The target is a DUF4440 domain-containing protein from Lactobacillales.

Target sequence: MMTIQETSQAIKEAILANDMTAVDYLVADNARFVHMGITFDKASEFEVFNTKKFIYKSIEVAKESVEDYGNTAIIYRKLKLTAVVNGNEVTNPFVVSEVFTRQSGDSWQMVASTYTRIAADFDDYQLL

Starting nanobody, numbered sequentially along the chain: EVQLVESGGGLVQAGGSLRLSCVASGIIASVEFMAWYRQPPGNERDWVATIMFEVIKYADSVKGRFTVSRDNAKNTLYLQMNSLEPEDTATYYCWDYFRDIWGQGTLVTVSS

Modelled complex:
């Protein structure tokens, strides 16, 4: 059985490996993903990765905070994401939130994530 | 250095149409993740539309009247504005999400 942090780490590792089958098992069917104020459903989010229009190269986490409410948990991260977007490598600073719900058998699934770009200086930005 | 240049603004009567362009130039220019914003005279900058690959979202105030499109060969983003109203009067800006850069804007004036 995986903890919240182990579940989130498995998702990150699977995305970095572009293994969307592995991500599929850890993400709820009704999950929502928010980018630039646009809400994607699971199919639309996965399509971006499956067509390789967006490839994660590295995730550099500077700070992490886990908030556990029992049957719901939220992980916040201050991070830099390096990705390839249609052949162009870009690095961006984000605060990422990931929302998890407990399933039967004490497992977790991600039900939402939100990427918010950090507009201020990355080093000075306080996660909480 | 990547630069964004908007053009196509001007004076138009209510009910009219304009097509704005935003050309991205420089080394490794691209227009995959872009947005249009507008700033009415004396007001704050308001979101108009966002394009991320094949997904496009519009502000409620422009939905059905404005259309975003892209020509990747020319590194150009377009905003087709139809059924213009005086409330659409603003300086229109394009914004590159990944590089966090803005163009200098193009003025649209809609007269009654």
């Amino acid at each position: 059985m995986m903890t919240i942090q182990e579940t989130s780490q498995a998702i990150k590792e699977a995305i970095l490996a572009n293994d969307m089958t592995a991500v599929d098992y850890l993400v709820a069917d009704n999950a929502r993903f928010v980018h630039m104020g646009i809400t994607f459903d699971k199919a639309s989010e996965f399509e971006v990765f499956n067509t390789k229009k967006f490839i994660y190269k590295s995730i550099e986490v500077a700070k992490e905070s886990v908030e556990d409410y029992g049957n719901t948990a939220i992980i916040y991260r201050k991070l830099k994401l390096t990705a390839v977007v249609n052949g162009n490598e870009v690095t961006n600073p984000f605060v990422v939130s990931e929302v998890f719900t407990r399933q039967s058998g004490d497992s977790w699934q991600m039900v939402a994530s939100t990427y918010t770009r950090i507009a201020a200086d990355f080093d000075d930005y306080q996660l909480l | 250095e990547v630069q964004l240049v908007e053009s196509g603004g001007g004076l138009v009567q209510a009910g009219g149409s304009l097509r704005l362009s935003c050309v991205a130039s420089g080394i490794i220019a691209s227009v995959e993740f872009m947005a249009w914003y507008r700033q009415p005279p004396g007001n704050e900058r308001d979101w108009v539309a966002t394009i991320m690959f094949e997904v496009i979202k519009y502000a409620d105030s422009v939905k059905g009247r404005f259309t975003v499109s892209r020509d990747n060969a020319k590194n150009t983003l377009y905003l087709q504005m139809n059924s213009l109203e005086p409330e659409d009067t603003a300086t229109y800006y394009c914004w590159d999400y990944f590089r966090d850069i803005w163009g200098q804007g193009t003025l649209v004036t809609v007269s009654s």

All structures and binding effects here are computed, not measured.

The first variant makes M52->L and V55->K in the binder's CDR2. M52 rests against target H35 and F40, and V55 against F40. The predicted effect on affinity is beneficial, and this becomes the working design. L52 adds target M36 to the old contacts, while K55 adds target I38. Leucine's branched tip and lysine's long hydrocarbon stem probably cover this largely nonpolar patch more fully, though their contributions cannot be separated.

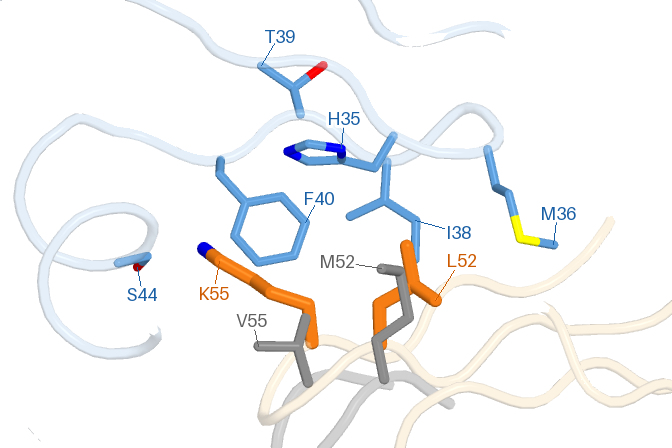
M52->L and V55->K beside target H35, M36, I38 and F40, with old side chains gray, new ones orange and target residues blue. Only one of the repeated predictions is pictured each time, with dashes for its possible hydrogen bonds; the text goes by what most predictions agree on, which may be fewer bonds.

In CDR3, Y97->E is paired with D100->N. Y97 touches target M36 and F94 and makes a backbone hydrogen bond with target R117, while D100 forms a salt bridge with that arginine. The modelled hold on the target is looser, so neither edit is kept. E97 retains M36 and the hydrogen bond but loses F94, and neutral N100 merely touches R117. The likely cost is giving up both an aromatic contact and a charge pair, which E97 does not replace here.

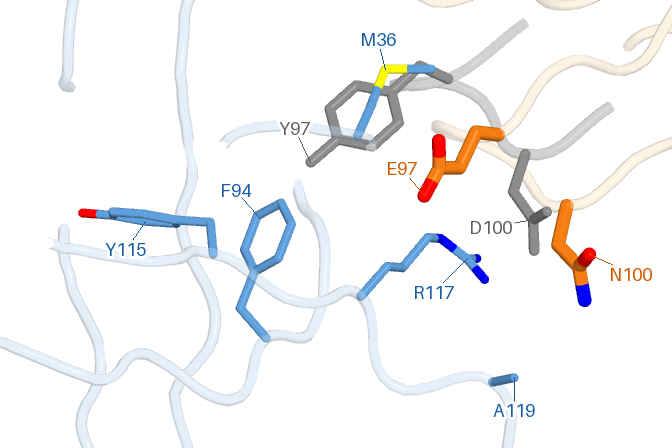
Y97->E and D100->N near target M36, F94 and R117.

The next variant combines Y97->E with F98->L. Y97 again starts against target M36 and F94, while F98 touches target F54, V85 and V90 and has a backbone hydrogen bond with N92. The interaction is predicted to be essentially undisturbed, and the working design stays. This time E97 forms a salt bridge with target R117, but loses F94; the smaller L98 keeps only V85 and the hydrogen bond. The charge pair may offset the lost nonpolar contact.

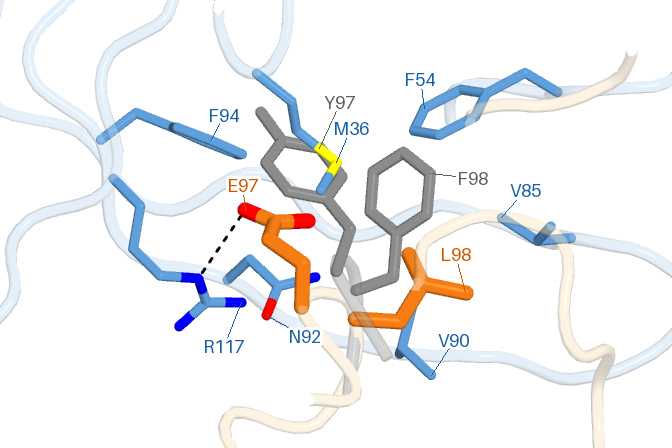
F98->L and Y97->E among target M36, V85, V90 and R117.

I28->K in CDR1 comes with R99->Y and D100->N in CDR3. I28 grazes target N88, R99 brushes N88 and V90, and D100 pairs with target R117. For this binder, the computed association is favored over the working design, and all three edits carry forward. K28 gains a backbone hydrogen bond with N88, while Y99 hydrogen-bonds to N88 and leans on V90. Firmer contact there plausibly outweighs the salt bridge surrendered by N100.

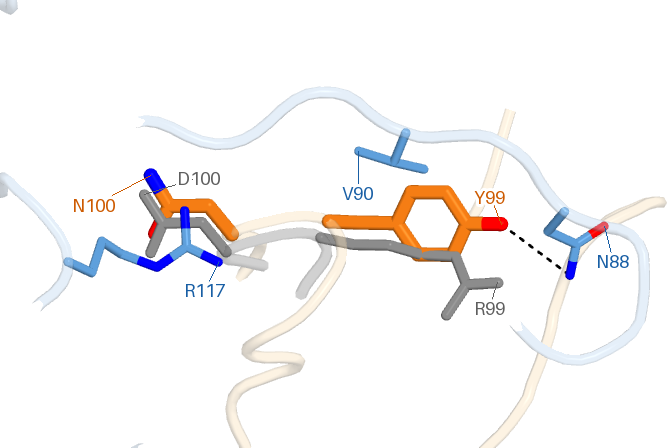
R99->Y and D100->N with target N88, V90 and R117.

Next come K28->S, F53->Q and K55->M. K28 engages target N88; in CDR2, F53 lies against target V48, K53 and F54, and K55 against I38 and F40. The takeaway is that predicted binding deteriorates sharply, and the edits are dropped. No reliable placement emerges, so the new contacts are unknown. Replacing a ring in nonpolar surroundings with polar glutamine is one possible cause.

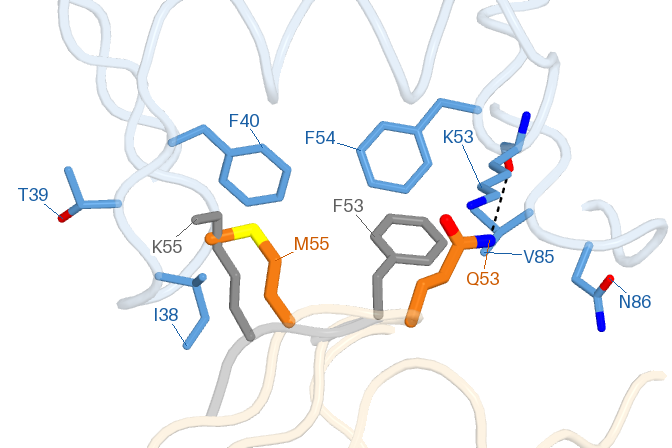
F53->Q and K55->M near target I38, F40, K53 and F54.

K28->Y and Y99->K exchange the residue types at two binder positions. Both old residues hydrogen-bond with target N88, and Y99 also touches target V90. The expected effect on affinity is strongly detrimental, and the variant is set aside. Its position on the target is too uncertain to supply an explanation, although flexible lysine may be a poor substitute for a ring against valine.

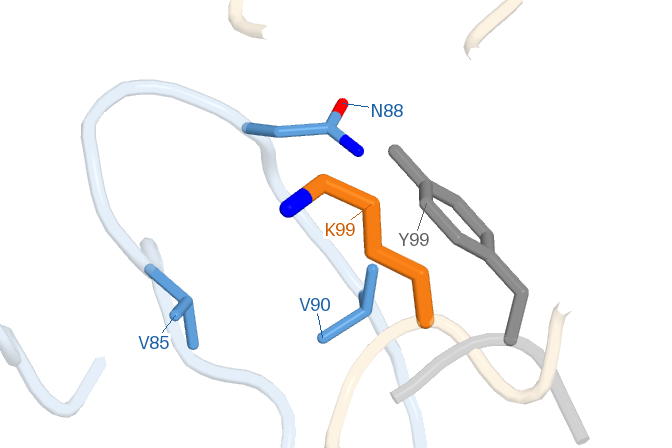
Y99->K beside target V85, N88 and V90.

Within CDR1, K28->H accompanies F33->Y. K28 contacts target N88, and F33 touches target F54 and V85. The predicted hold is looser, so K28 and F33 remain. H28 touches target G87 and N88 without the backbone hydrogen bond. Y33 hydrogen-bonds to the backbone of target K53 and keeps V85, but leaves F54. The new bond may not repay these losses and the cost of drawing a hydroxyl out of water.

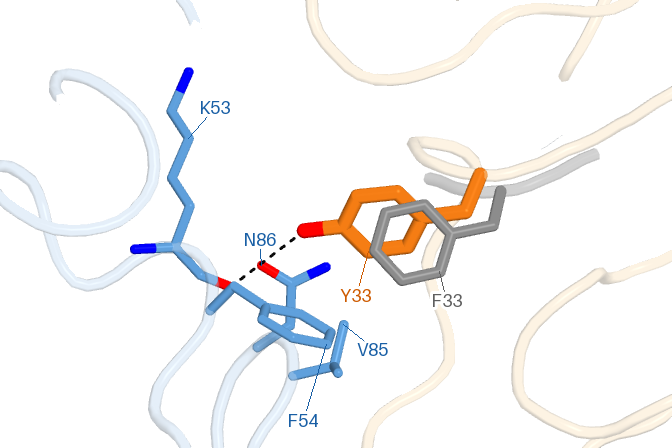
F33->Y near target K53, F54 and V85.

W95->Y and N100->Q alter two CDR3 residues that both rest against target R117. With these edits, the modelled interaction is severely undermined, and neither is retained. The complex cannot be placed with confidence, leaving the cause open. Even conservative substitutions change shape: tyrosine offers an arginine less aromatic surface than tryptophan does, and glutamine extends farther than asparagine.

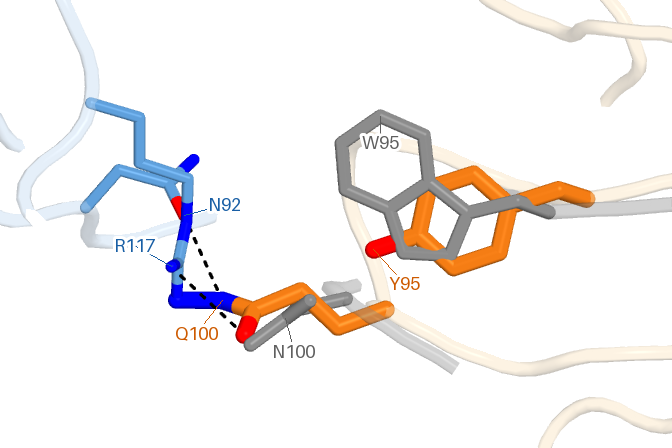
W95->Y and N100->Q with target N92 and R117.

The following variant carries F53->Y and F98->L. Binder F53 touches target V48, K53 and F54, while F98 touches target V85, N88 and V90. Its predicted association is favored, making it the working design. Y53 keeps V48 and K53; L98 keeps V85, V90 and the backbone hydrogen bond with target N92. Binder F33 picks up target M36, but the hydrogen bonds from K28 and Y99 to N88 disappear. With so much lost, the contacts do not explain the gain.

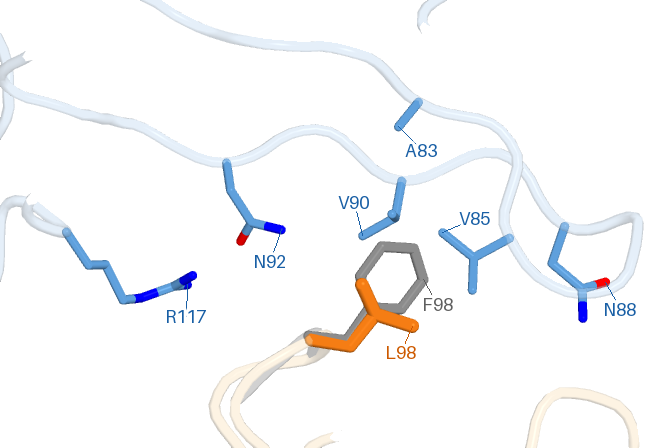
F98->L among target V85, N88, V90 and N92.

L52->V and Y53->S shorten neighboring CDR2 side chains. L52 sits against target H35, M36 and F40, and Y53 against target V48 and K53. Here the takeaway is a steep fall in predicted binding, and the variant is discarded. V52 trades H35 for I38, while S53 only skims the tyrosine's partners. CDR1 gains backbone hydrogen bonds with target N88, but these apparently cannot compensate for the missing bulk.

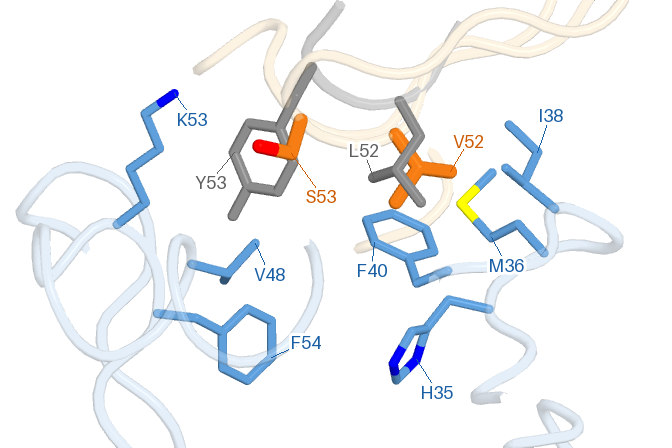
L52->V and Y53->S facing target H35, M36, F40, V48 and K53.

S30->N in CDR1 is combined with Y97->E. S30 lightly touches target N86, and Y97 lies against target M36, F94 and R117. The computed effect on affinity is strongly beneficial, and both edits join the working design. N30 only brushes target V85 and N86, whereas E97 gives up F94 and gains a salt bridge and a backbone hydrogen bond with R117.

The charge pair is the likelier explanation, although it is not tested alone. Glutamate brought no net gain in earlier variants, so context seems to matter: here it forms the bridge with no competing acid at binder position 100.

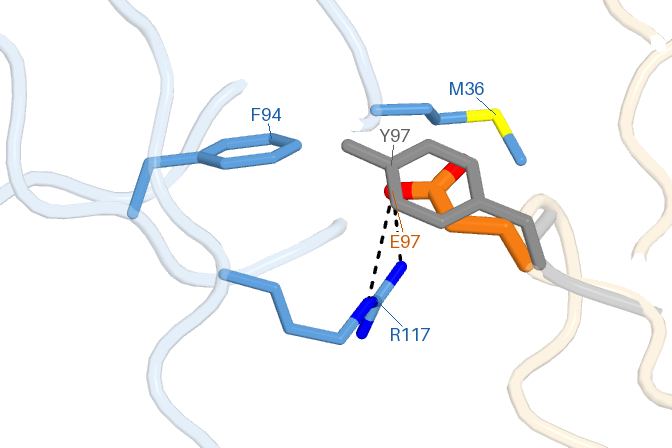
Y97->E beside target M36, F94 and R117.

K28->N, K55->V and E97->Y are tried together. K28 touches target N88, K55 spans target I38 and F40, and E97 pairs with target R117. The expected hold is much looser, and the working design stands. N28 still touches N88, but V55 loses I38, and Y97 regains target F94 at the expense of the salt bridge. Binder Y53 also leaves target V48. Losses in both CDR2 and CDR3 could contribute.

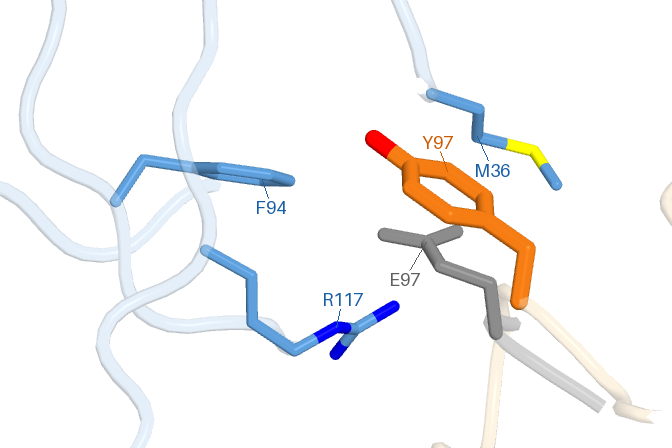
E97->Y near target M36, F94 and R117.

Another variant makes only K55->V and E97->Y, again replacing the lysine on target I38 and F40 and the glutamate paired with target R117. The predicted interaction is badly undermined, so these edits are also dropped, and the position 28 edit is evidently not needed for a large decline. V55 keeps both neighbors, while Y97 lacks the salt bridge and binder W95 loses contact with R117. This points toward the arginine site, even though binder E54 gains a salt bridge with target K53.

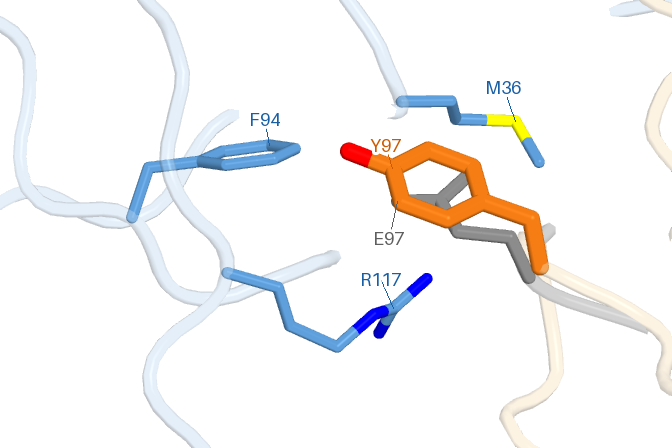
E97->Y with target M36, F94 and R117.

E97->R and N100->Y replace the acid that pairs with target R117 and the amide resting beside it. The computed association is strongly disfavored relative to the working design, which is retained. The binder adopts a different pose: R97 pairs with target E45 and touches H35, F40 and V48, while Y100 contacts target H35, M36, F94 and R117. Both hydrogen-bond to H35. Repulsion between R97 and R117 may drive the shift, although the bulkier tyrosine could too.

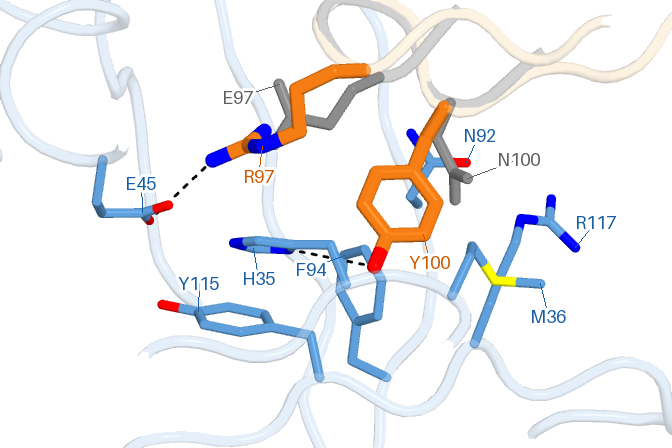
E97->R and N100->Y near target H35, M36, E45 and R117, with the old binder laid onto the new pose.

W95->Y is now paired with E97->V. W95 leans on target R117, while E97 bridges to it and touches target M36. The takeaway is that modelled binding deteriorates greatly, and neither edit carries forward. Y95 hydrogen-bonds to R117, and V97 keeps M36 and the backbone hydrogen bond, but valine cannot form a salt bridge. Binder F33, T50 and L52 all lose M36. Both the missing charge pair and the exposed methionine probably matter.

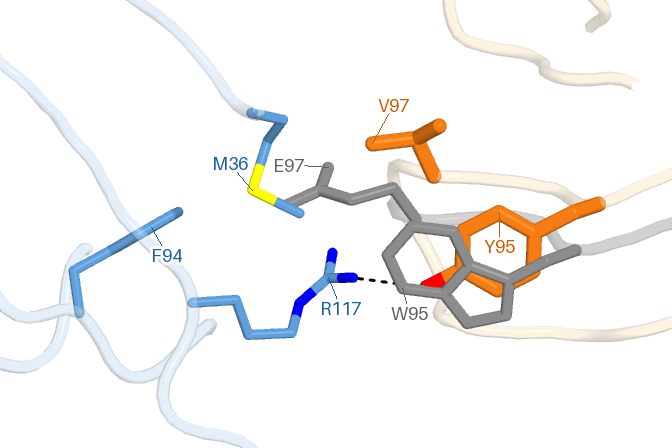
E97->V and W95->Y beside target M36, F94 and R117.

K28->L, F33->L and Y99->H affect CDR1 and CDR3. K28 touches target N88, F33 touches target M36 and F54, and Y99 rests on target V90. The predicted effect on affinity is severely detrimental, and the variant is not kept. No dependable binding arrangement is found. Shrinking two aromatic side chains may remove needed nonpolar surface, but no single edit can be blamed.

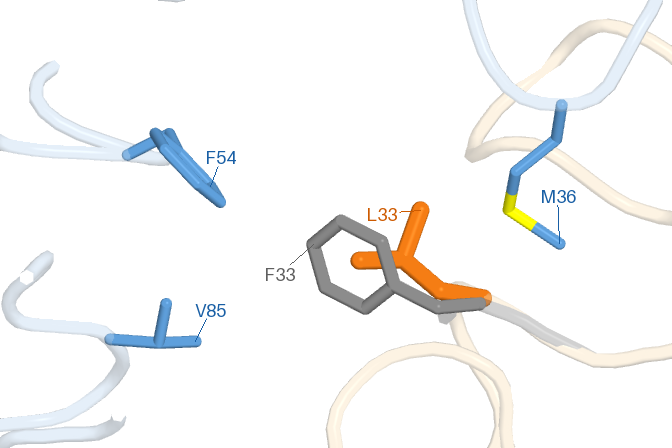
F33->L near target M36, F54 and V85, with the variant laid onto the earlier design's pose.

The best design overall carries I28->K, S30->N, M52->L, F53->Y, V55->K, Y97->E, F98->L, R99->Y and D100->N. It is predicted to bind far better than the start, with a confidently modelled interface.

Final sequence: EVQLVESGGGLVQAGGSLRLSCVASGIKANVEFMAWYRQPPGNERDWVATILYEKIKYADSVKGRFTVSRDNAKNTLYLQMNSLEPEDTATYYCWDELYNIWGQGTLVTVSS

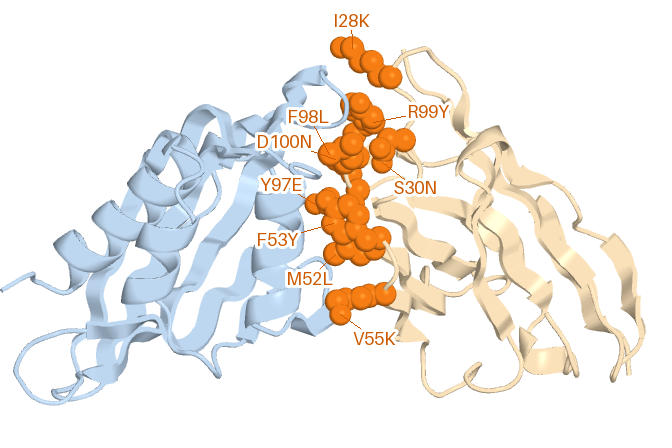
The whole final complex, with the target pale blue, the binder pale orange and side chains that differ from the start shown as orange spheres.

Against this target, the predictions favor broad nonpolar coverage together with a well-placed acid, with the caution that every variant combines edits. At target R117, they favor a salt bridge from binder E97, flanked by the large ring of W95 and neutral N100. The target surface formed by H35, M36, I38 and F40 suits leucine at binder position 52 and the long stem of lysine at 55, supported by T50 and K57.

Aromatic rings are favored at binder position 53, against target V48 and K53, and at 33, where phenylalanine meets target M36 and F54. Target V85 and V90 suit the hydrophobic pair of binder L98 and Y99, with K28 nearby on target N88.

The predictions disfavor combinations that remove or reverse the established charge at binder position 97, put a small or polar nonaromatic residue at 53, or replace the rings of F33, W95 or Y99. An added hydrogen bond does not reliably make up for lost nonpolar contact.